# Side-chain swaps in a nanobody against a CheW-like protein

The target is a bacterial CheW-like domain-containing protein: MEYFTFKANERYFGVEAQFVHRVLEGMPIARVPLVPACYLGLIYYRGDLFDVIDAANLLSSGAKSLNRKDARIVLFKWNQRKLALVPDEIIGLVWFDNIKGDGTVYSHNNFSVRIITPNAVWDSLLELSYGRPSKV

The starting binder is a nanobody, numbered sequentially rather than by an antibody scheme: EVQLVESGGGLVQPGGSLRLSCAASGYTSGFSLIGWYRQAPGKGREFVAAIDTDGITLYADSVKGRFTISRDNSKNTVYLQMNSLRAEDTAVYYCAAYGPLALGYTYWGQGTQVTVSS

Here is the predicted structure of the unmutated complex.
């Protein structure tokens, strides 16, 4: 099966290529207030709003995003859901056999690539606190 | 708590113009991403335009070049200038203040009717 692979904070991830809708460059991101650090904002692309998420911050131990002018935005669509991730680097398309689901790790070109699903990413976002005005 | 009050809707001829206003209140010291959705009879709500506190704008493809969203931070008001109106722009226009997860939580105004008719 073909996987879209990327780097986030010294770790490598793969997602099934069928879920990748588009890769964009240079898109302005409109900011949304009262959001976790991983949430960068919203973009509009061809009829859809996408929540834009910093992959390193969400997936790799809370590391902060390093804003780079050459950063790319990867759009995912699945099951009526939409999400965008900003990785530190896109590695490319890779073929893996015998995938056993989310969290499986494969060796590729001396990298350990962790398989993730868009649903697992979405569920992680749902567990974050948004807009907490005074619950401390 | 956030409150949104729309105004400026009405009846207009094709090719005409209208300016919608959305007065927002209840924000803390930060400003929200504020914008517009519209809903035509028998259809779902569709995104029109949005603007953030820094003036970053988003536009639906169907309105790009005809509609302009702007913001007056001193009045906490967002405007939608609608030019070159067409029959397909006929809808109830809702002001919205956006939360995360695009459809996660969004504050809505009551809506204002825009009718484009000969």
């Amino acid at each position: 099966m073909e996987y879209f692979t990327f780097k986030a904070n010294e770790r490598y991830f793969g997602v099934e290529a069928q879920f990748v809708h588009r890769v964009l460059e240079g898109m302005p991101i409109a900011r949304v207030p009262l959001v976790p650090a991983c949430y960068l904002g919203l973009i509009y692309y061809r009829g859809d709003l996408f929540d834009v998420i910093d992959a390193a911050n969400l997936l790799s131990s809370g590391a902060k995003s390093l804003n780079r002018k050459d950063a790319r935005i990867v759009l995912f669509k699945w099951n009526q859901r939409k999400l965008a991730l900003v990785p530190d680097e896109i590695i490319g398309l890779v073929w893996f056999d015998n995938i056993k689901g989310d969290g499986t790790v494969y060796s590729h070109n001396n990298f350990s690539v962790r398989i993730i699903t868009p649903n697992a990413v979405w569920d992680s976002l749902l567990e974050l606190s948004y807009g907490r005005p005074s619950k401390v | 708590e956030v409150q949104l009050v729309e105004s400026g809707g009405g009846l207009v001829q094709p090719g005409g113009s209208l300016r919608l206003s959305c007065a927002a209140s209840g924000y803390t010291s930060g400003f929200s991403l504020i914008g517009w959705y519209r809903q035509a009879p028998g259809k779902g709500r569709e995104f029109v335009a949005a603007i953030d506190t820094d003036g970053i704008t988003l536009y639906a493809d169907s309105v790009k070049g005809r509609f302009t969203i702007s913001r007056d931070n001193s009045k906490n008001t967002v405007y939608l200038q609608m030019n070159s109106l067409r029959a397909e722009d006929t809808a109830v226009y809702y002001c919205a203040a956006y939360g995360p997860l695009a459809l996660g939580y969004t504050y809505w105004g009551q809506g204002t009717q825009v009718t484009v008719s000969s």

The target site is largely nonpolar. It includes a loop from Pro28 to Val35 and the strand residues Leu42, Ile43, Tyr44 and Leu49, with charges at Arg31 and Asp51. Every structure and effect on binding here comes from a computational model, not from measurement. Each design is built on, and compared with, the best design so far.

## 1. Ser32Arg/Asp52Glu

Does Ser32Arg/Asp52Glu help or hurt?

Prediction: It hurts greatly. In the starting binder, Ser32 in CDR1 rests on target Pro33, while Asp52 in CDR2 touches target Ala30 and hydrogen-bonds to the Arg31 backbone. The variant has no reliable pose. Longer side chains may crowd this loop, but neither swap is tested alone.

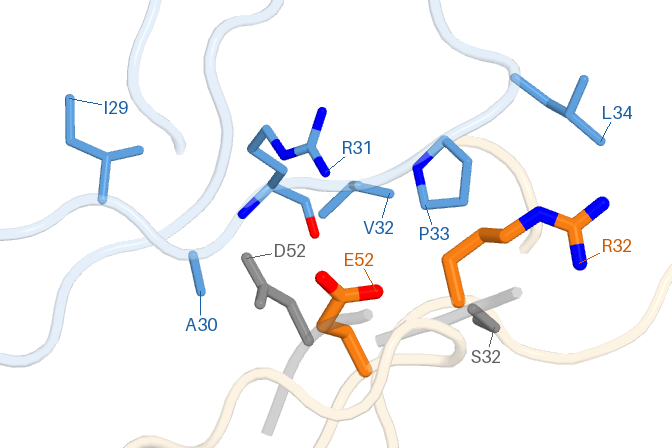
Ser32Arg/Asp52Glu near target Ala30, Arg31 and Pro33, with old side chains gray, new ones orange and target residues blue. Only one of the repeated predictions is pictured each time, with dashes for its possible hydrogen bonds; the discussion ignores those that don't recur across predictions.

## 2. Pro100Glu

Does Pro100Glu give the target a stronger predicted partner?

Prediction: No, a far weaker one. Pro100 in CDR3 nestles against target Val35, Tyr39 and Tyr130. With glutamate the binder cannot be placed confidently, plausibly because a charge suits these nonpolar and aromatic neighbors poorly.

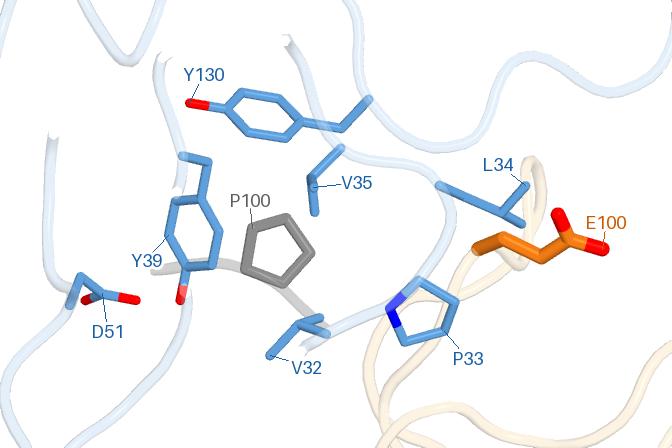
Pro100Glu overlaid on the earlier pose, near target Val35, Tyr39 and Tyr130.

## 3. Leu58Asn

Is the nanobody expected to bind better with Leu58Asn?

Prediction: No, much worse. Leu58 in CDR2 bridges target Ala30, Leu42 and Ile43. Asparagine is similar in size but polar, and the pose becomes uncertain, suggesting that this patch needs a hydrophobic partner.

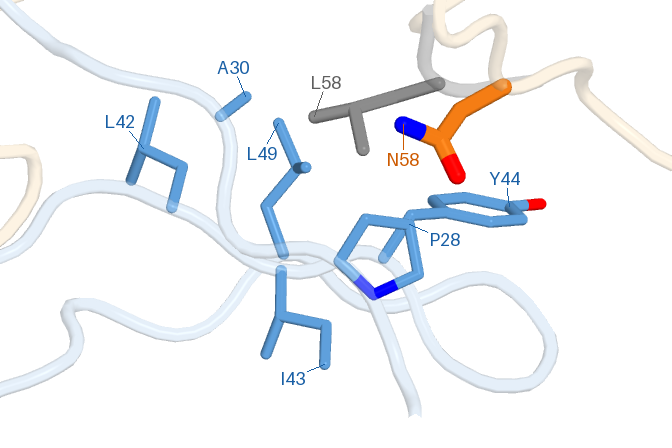
Leu58Asn beside target Ala30, Leu42 and Ile43.

## 4. Phe31Thr

Does the Phe31Thr variant outperform the best design so far?

Prediction: Yes, it does, and the swap is kept. Both side chains at this CDR1 position only graze target Pro33, so local contacts do not explain the gain. Elsewhere, binder Thr28 now meets target Leu34 and binder Asp61 meets target Tyr44, perhaps through a small shift in seating.

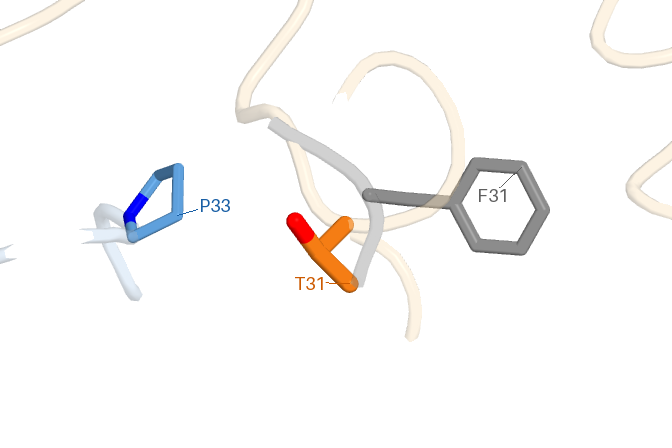
Phe31Thr beside target Pro33.

## 5. Ile56Thr/Tyr98Ile

Does Ile56Thr/Tyr98Ile bring a gain in computed affinity?

Prediction: Yes, it improves, and both swaps are kept. Binder position 56 retains target Ala30 but releases Pro28, and position 98 retains target Leu42 but releases Leu49. Binder Asp52 gains packing against target Arg31, as does binder Pro100 against target Val32. Smaller side chains may let the loops settle closer, though neither swap can take the credit alone.

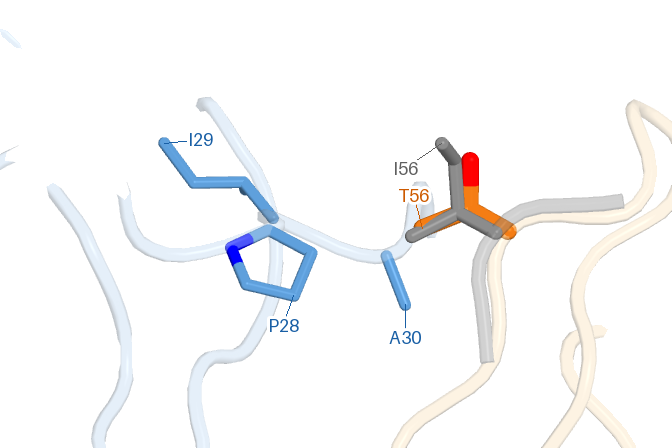
Ile56Thr beside target Pro28, Ile29 and Ala30.

## 6. Leu33Ile

Does Leu33Ile help or hurt?

Prediction: It hurts. Leu33 in CDR1 reaches target Ala30, Val32 and Leu42, whereas isoleucine keeps only Leu42. The contacts gained in design 4 also disappear. The two side chains are isomers, so shape probably matters here.

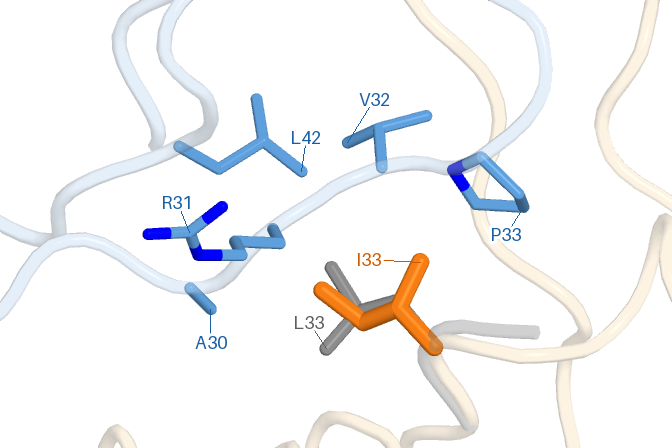
Leu33Ile among target Ala30, Val32 and Leu42.

## 7. Tyr27Phe/Leu101Ser

Would Tyr27Phe/Leu101Ser make a stronger modelled partner for the target?

Prediction: No, a much weaker one. Binder position 27 loses its faint touch on target Leu34 and Ser134, and neighboring Thr28 leaves Leu34 too. Binder Ser101 keeps the backbone hydrogen bond to target Asp51 and adds another, but gives up leucine's packing against target Leu42, Leu49 and Asp51. The added bond apparently cannot offset the combined losses.

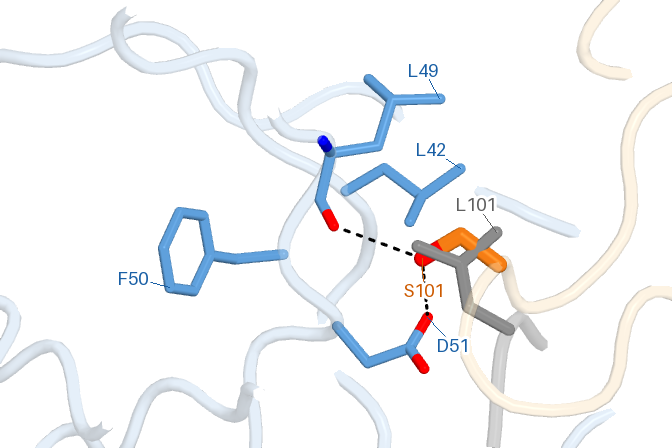
Leu101Ser beside target Leu42, Leu49 and Asp51.

## 8. Leu58Ser

Is modelled binding better with Leu58Ser?

Prediction: No, far worse. Binder Leu58 now covers target Pro28, Ala30, Leu42 and Ile43. Small, polar serine yields no dependable pose, which again points to a need for nonpolar bulk.

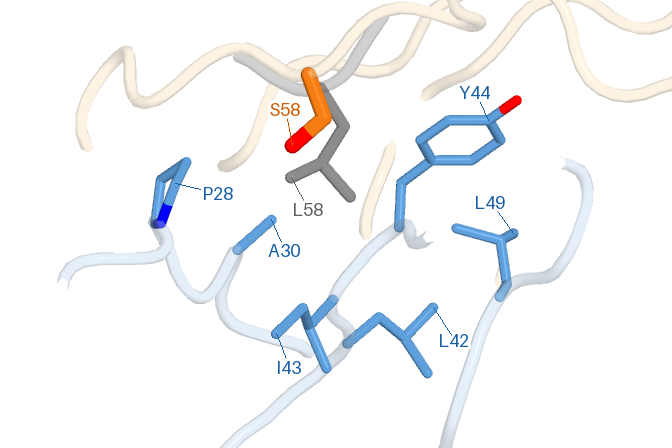
Leu58Ser overlaid on the earlier pose, near target Pro28, Ala30, Leu42 and Ile43.

## 9. Leu103Trp/Tyr107Phe

Does Leu103Trp/Tyr107Phe outperform the best design so far?

Prediction: No, it underperforms badly. In CDR3, Leu103 lies against target Leu126 and Tyr130, and Tyr107 against target Pro133. The variant's placement is uncertain. Tryptophan may be too bulky, but the lost tyrosine hydroxyl could also matter.

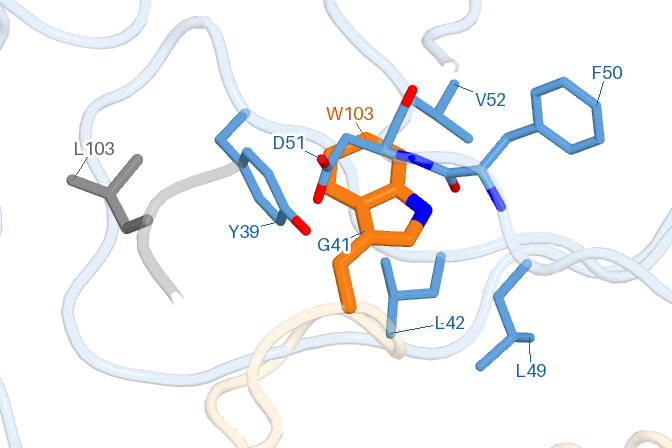
Leu103Trp overlaid on the earlier pose, near target Tyr39, Leu42, Leu49 and Asp51.

## 10. Thr31Trp/Leu58Val

Does Thr31Trp/Leu58Val raise predicted affinity?

Prediction: No, it lowers it sharply. Binder Trp31 gains packing against target Pro33, Leu34 and Pro133, but binder Val58 meets only target Tyr44, abandoning leucine's patch. Valine may be too short, although its effect cannot be separated from tryptophan's.

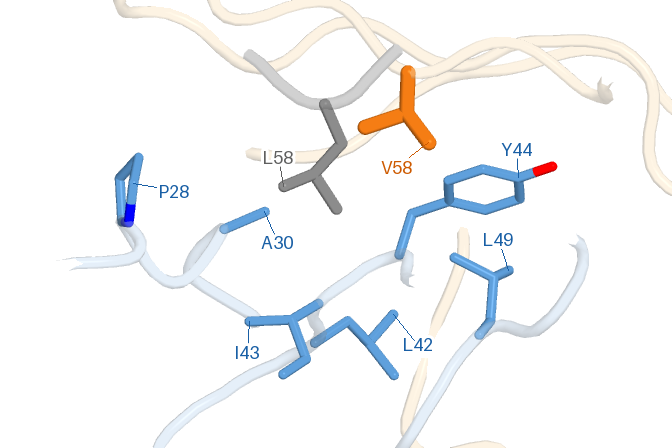
Leu58Val near target Ala30, Leu42, Ile43 and Tyr44.

## 11. Ser32Gln/Asp52Met

Does Ser32Gln/Asp52Met help or hurt?

Prediction: It hurts greatly. Binder position 32 brushes target Pro33 either way. Binder Met52 still touches target Arg31 but loses Ala30 and the backbone hydrogen bond, a plausible cost. Binder Thr28, Leu33 and Tyr105 also lose packing against target Leu34, Ala30 and Arg132, respectively.

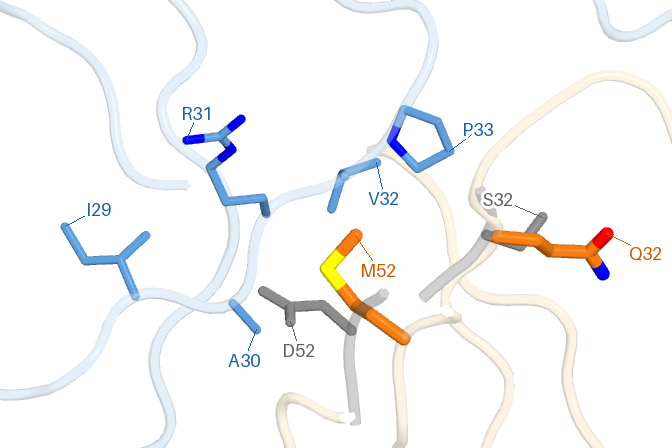
Ser32Gln/Asp52Met beside target Ala30, Arg31 and Pro33.

## 12. Gly99Leu

Does Gly99Leu give the target a stronger predicted partner?

Prediction: No, a weaker one. Gly99 in CDR3 skims target Val32 and Leu42. Leucine skims only Val32, and binder Tyr105 loses its packing against target Arg132. Glycine may permit a loop shape that leucine disfavors.

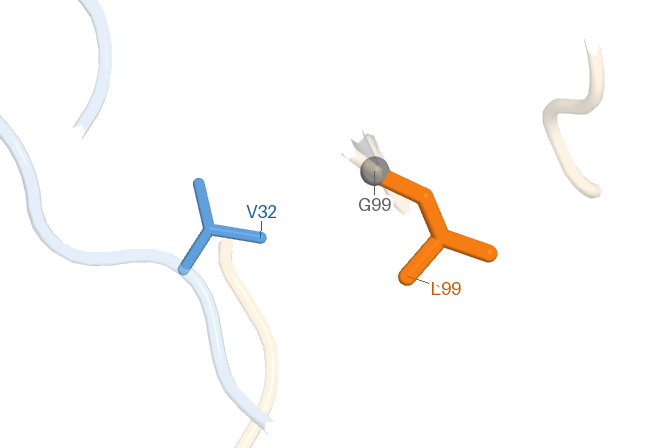
Gly99Leu beside target Val32.

## 13. Leu33Ala

Is the nanobody expected to bind better with Leu33Ala?

Prediction: No, much worse. No reliable pose emerges, probably because alanine's methyl group cannot span target Ala30, Val32 and Leu42 as leucine does.

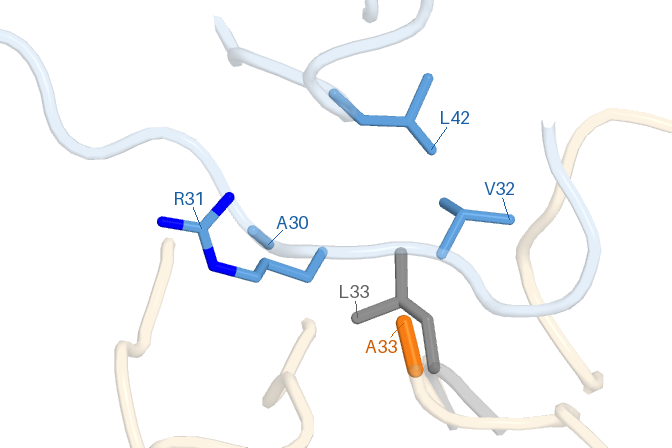
Leu33Ala overlaid on the earlier pose, near target Ala30, Val32 and Leu42.

## 14. Asp52Glu/Tyr59Ile

Does Asp52Glu/Tyr59Ile outperform the best design so far?

Prediction: No, it falls far short. Binder Asp52 fits against target Ala30 and Arg31, while binder Tyr59 hardly reaches target Tyr44. The variant cannot be placed with confidence. Glutamate keeps the charge, so its extra length is a suspect, though an unproven one.

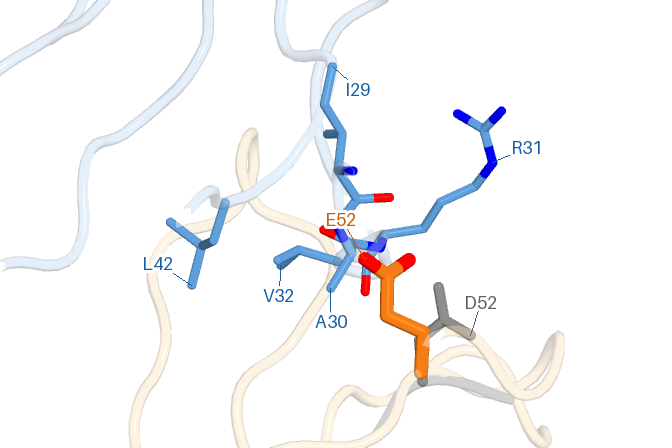
Asp52Glu overlaid on the earlier pose, near target Ala30 and Arg31.

## 15. Leu33Met/Ile98Thr

Does Leu33Met/Ile98Thr increase computed affinity?

Prediction: No, it greatly reduces it. Binder Leu33 and Ile98 both press on target Leu42, and the pose becomes uncertain without them. Flexible methionine and more polar threonine may together loosen this hydrophobic cluster.

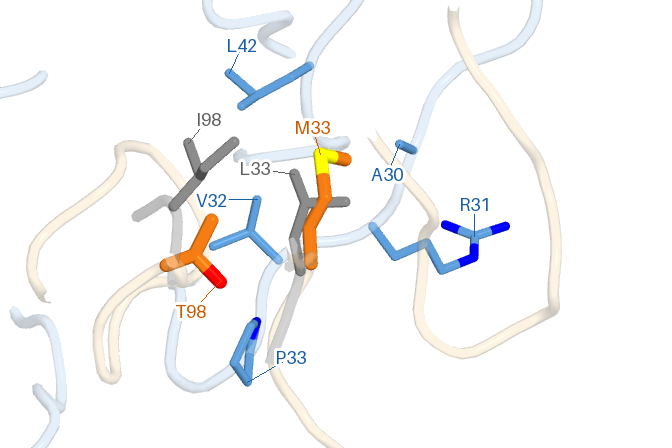
Leu33Met/Ile98Thr overlaid on the earlier pose, near target Ala30, Val32 and Leu42.

## 16. Leu33Ile/Leu103Pro

Does Leu33Ile/Leu103Pro help or hurt?

Prediction: It hurts greatly, leaving no dependable pose. Leu33Ile alone costs less, so proline probably adds damage, perhaps by bending CDR3 or removing leucine's contacts with target Leu126 and Tyr130.

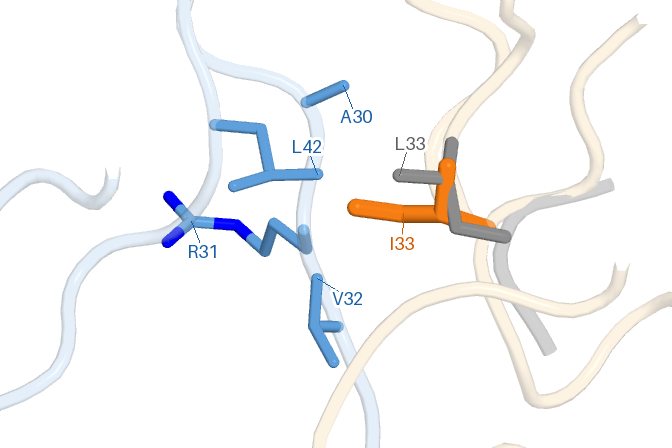
Leu33Ile overlaid on the earlier pose, near target Ala30, Val32 and Leu42.

## 17. Tyr59Ala

Would Tyr59Ala make a stronger modelled partner for the target?

Prediction: No, a roughly equivalent one, and the swap is not kept. Either side chain only grazes target Tyr44. Binder Asp61 loses its packing there, suggesting that neither this contact nor the Tyr59 ring contributes much.

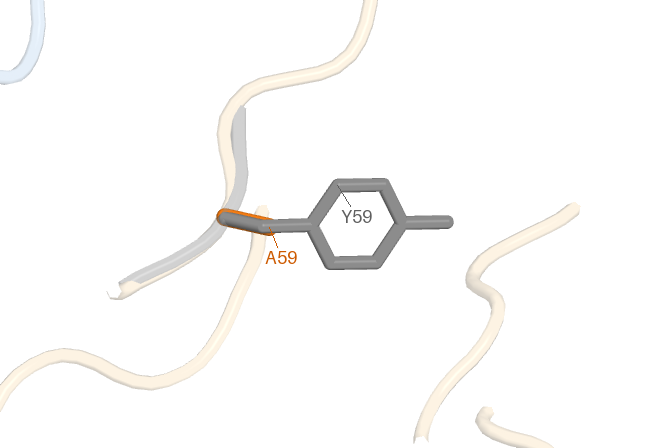
Tyr59Ala, with no target residue near enough to draw.

## 18. Thr28Ile/Asp52Phe

Is modelled binding better with Thr28Ile/Asp52Phe?

Prediction: No, far worse. Binder Thr28 rests on target Leu34, and binder Asp52 hydrogen-bonds to the target Arg31 backbone. The variant has no trustworthy pose. Phenylalanine's ring cannot make that bond, though either swap could contribute.

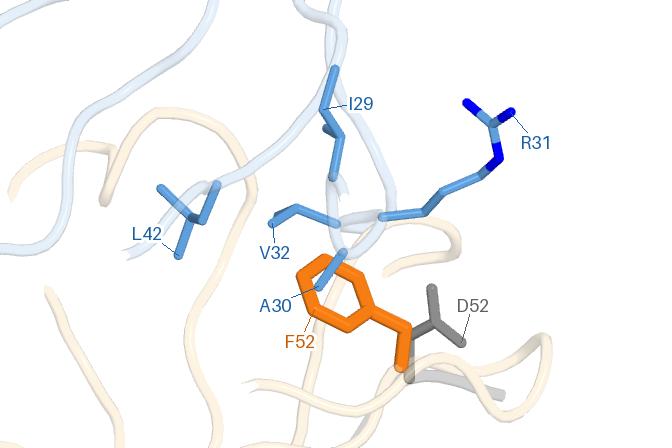
Asp52Phe overlaid on the earlier pose, near target Ala30, Arg31 and Val32.

## The best design and what the target wants

Design 5 is best overall, carrying Phe31Thr/Ile56Thr/Tyr98Ile: EVQLVESGGGLVQPGGSLRLSCAASGYTSGTSLIGWYRQAPGKGREFVAAIDTDGTTLYADSVKGRFTISRDNSKNTVYLQMNSLRAEDTAVYYCAAIGPLALGYTYWGQGTQVTVSS

Its interface is modelled confidently, and it is predicted to bind far better than the starting nanobody.

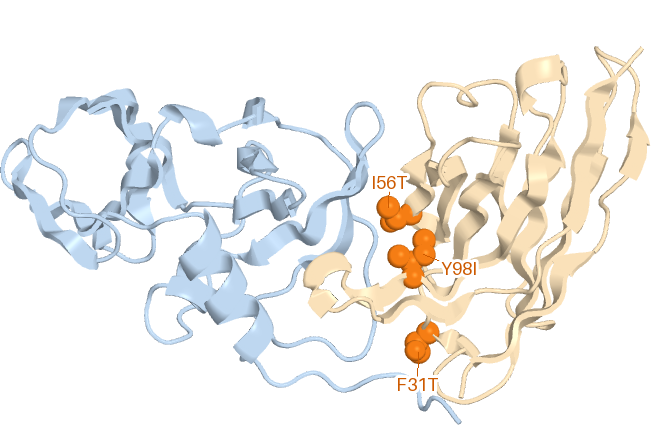
The final complex, with the target pale blue, the binder pale orange and side chains changed from the start as orange spheres.

The predictions favor well-fitted nonpolar side chains on the target's hydrophobic surface: leucines at binder positions 33 and 58 over target Ala30 and Leu42, and proline at 100 against target Val32, Val35, Tyr39 and Tyr130. They also prefer glycine to leucine at binder position 99, and threonine to phenylalanine at 31.

On the less direct evidence of paired swaps, they favor binder Asp52 for its hydrogen bond to the target backbone, leucines at 101 and 103 for packing, and Thr56 together with Ile98. Binder position 59 appears tolerant of alanine.

They argue against polar residues at binder position 58, glutamate at 100, a shorter or differently branched side chain at 33 and, probably, anything larger than aspartate at 52.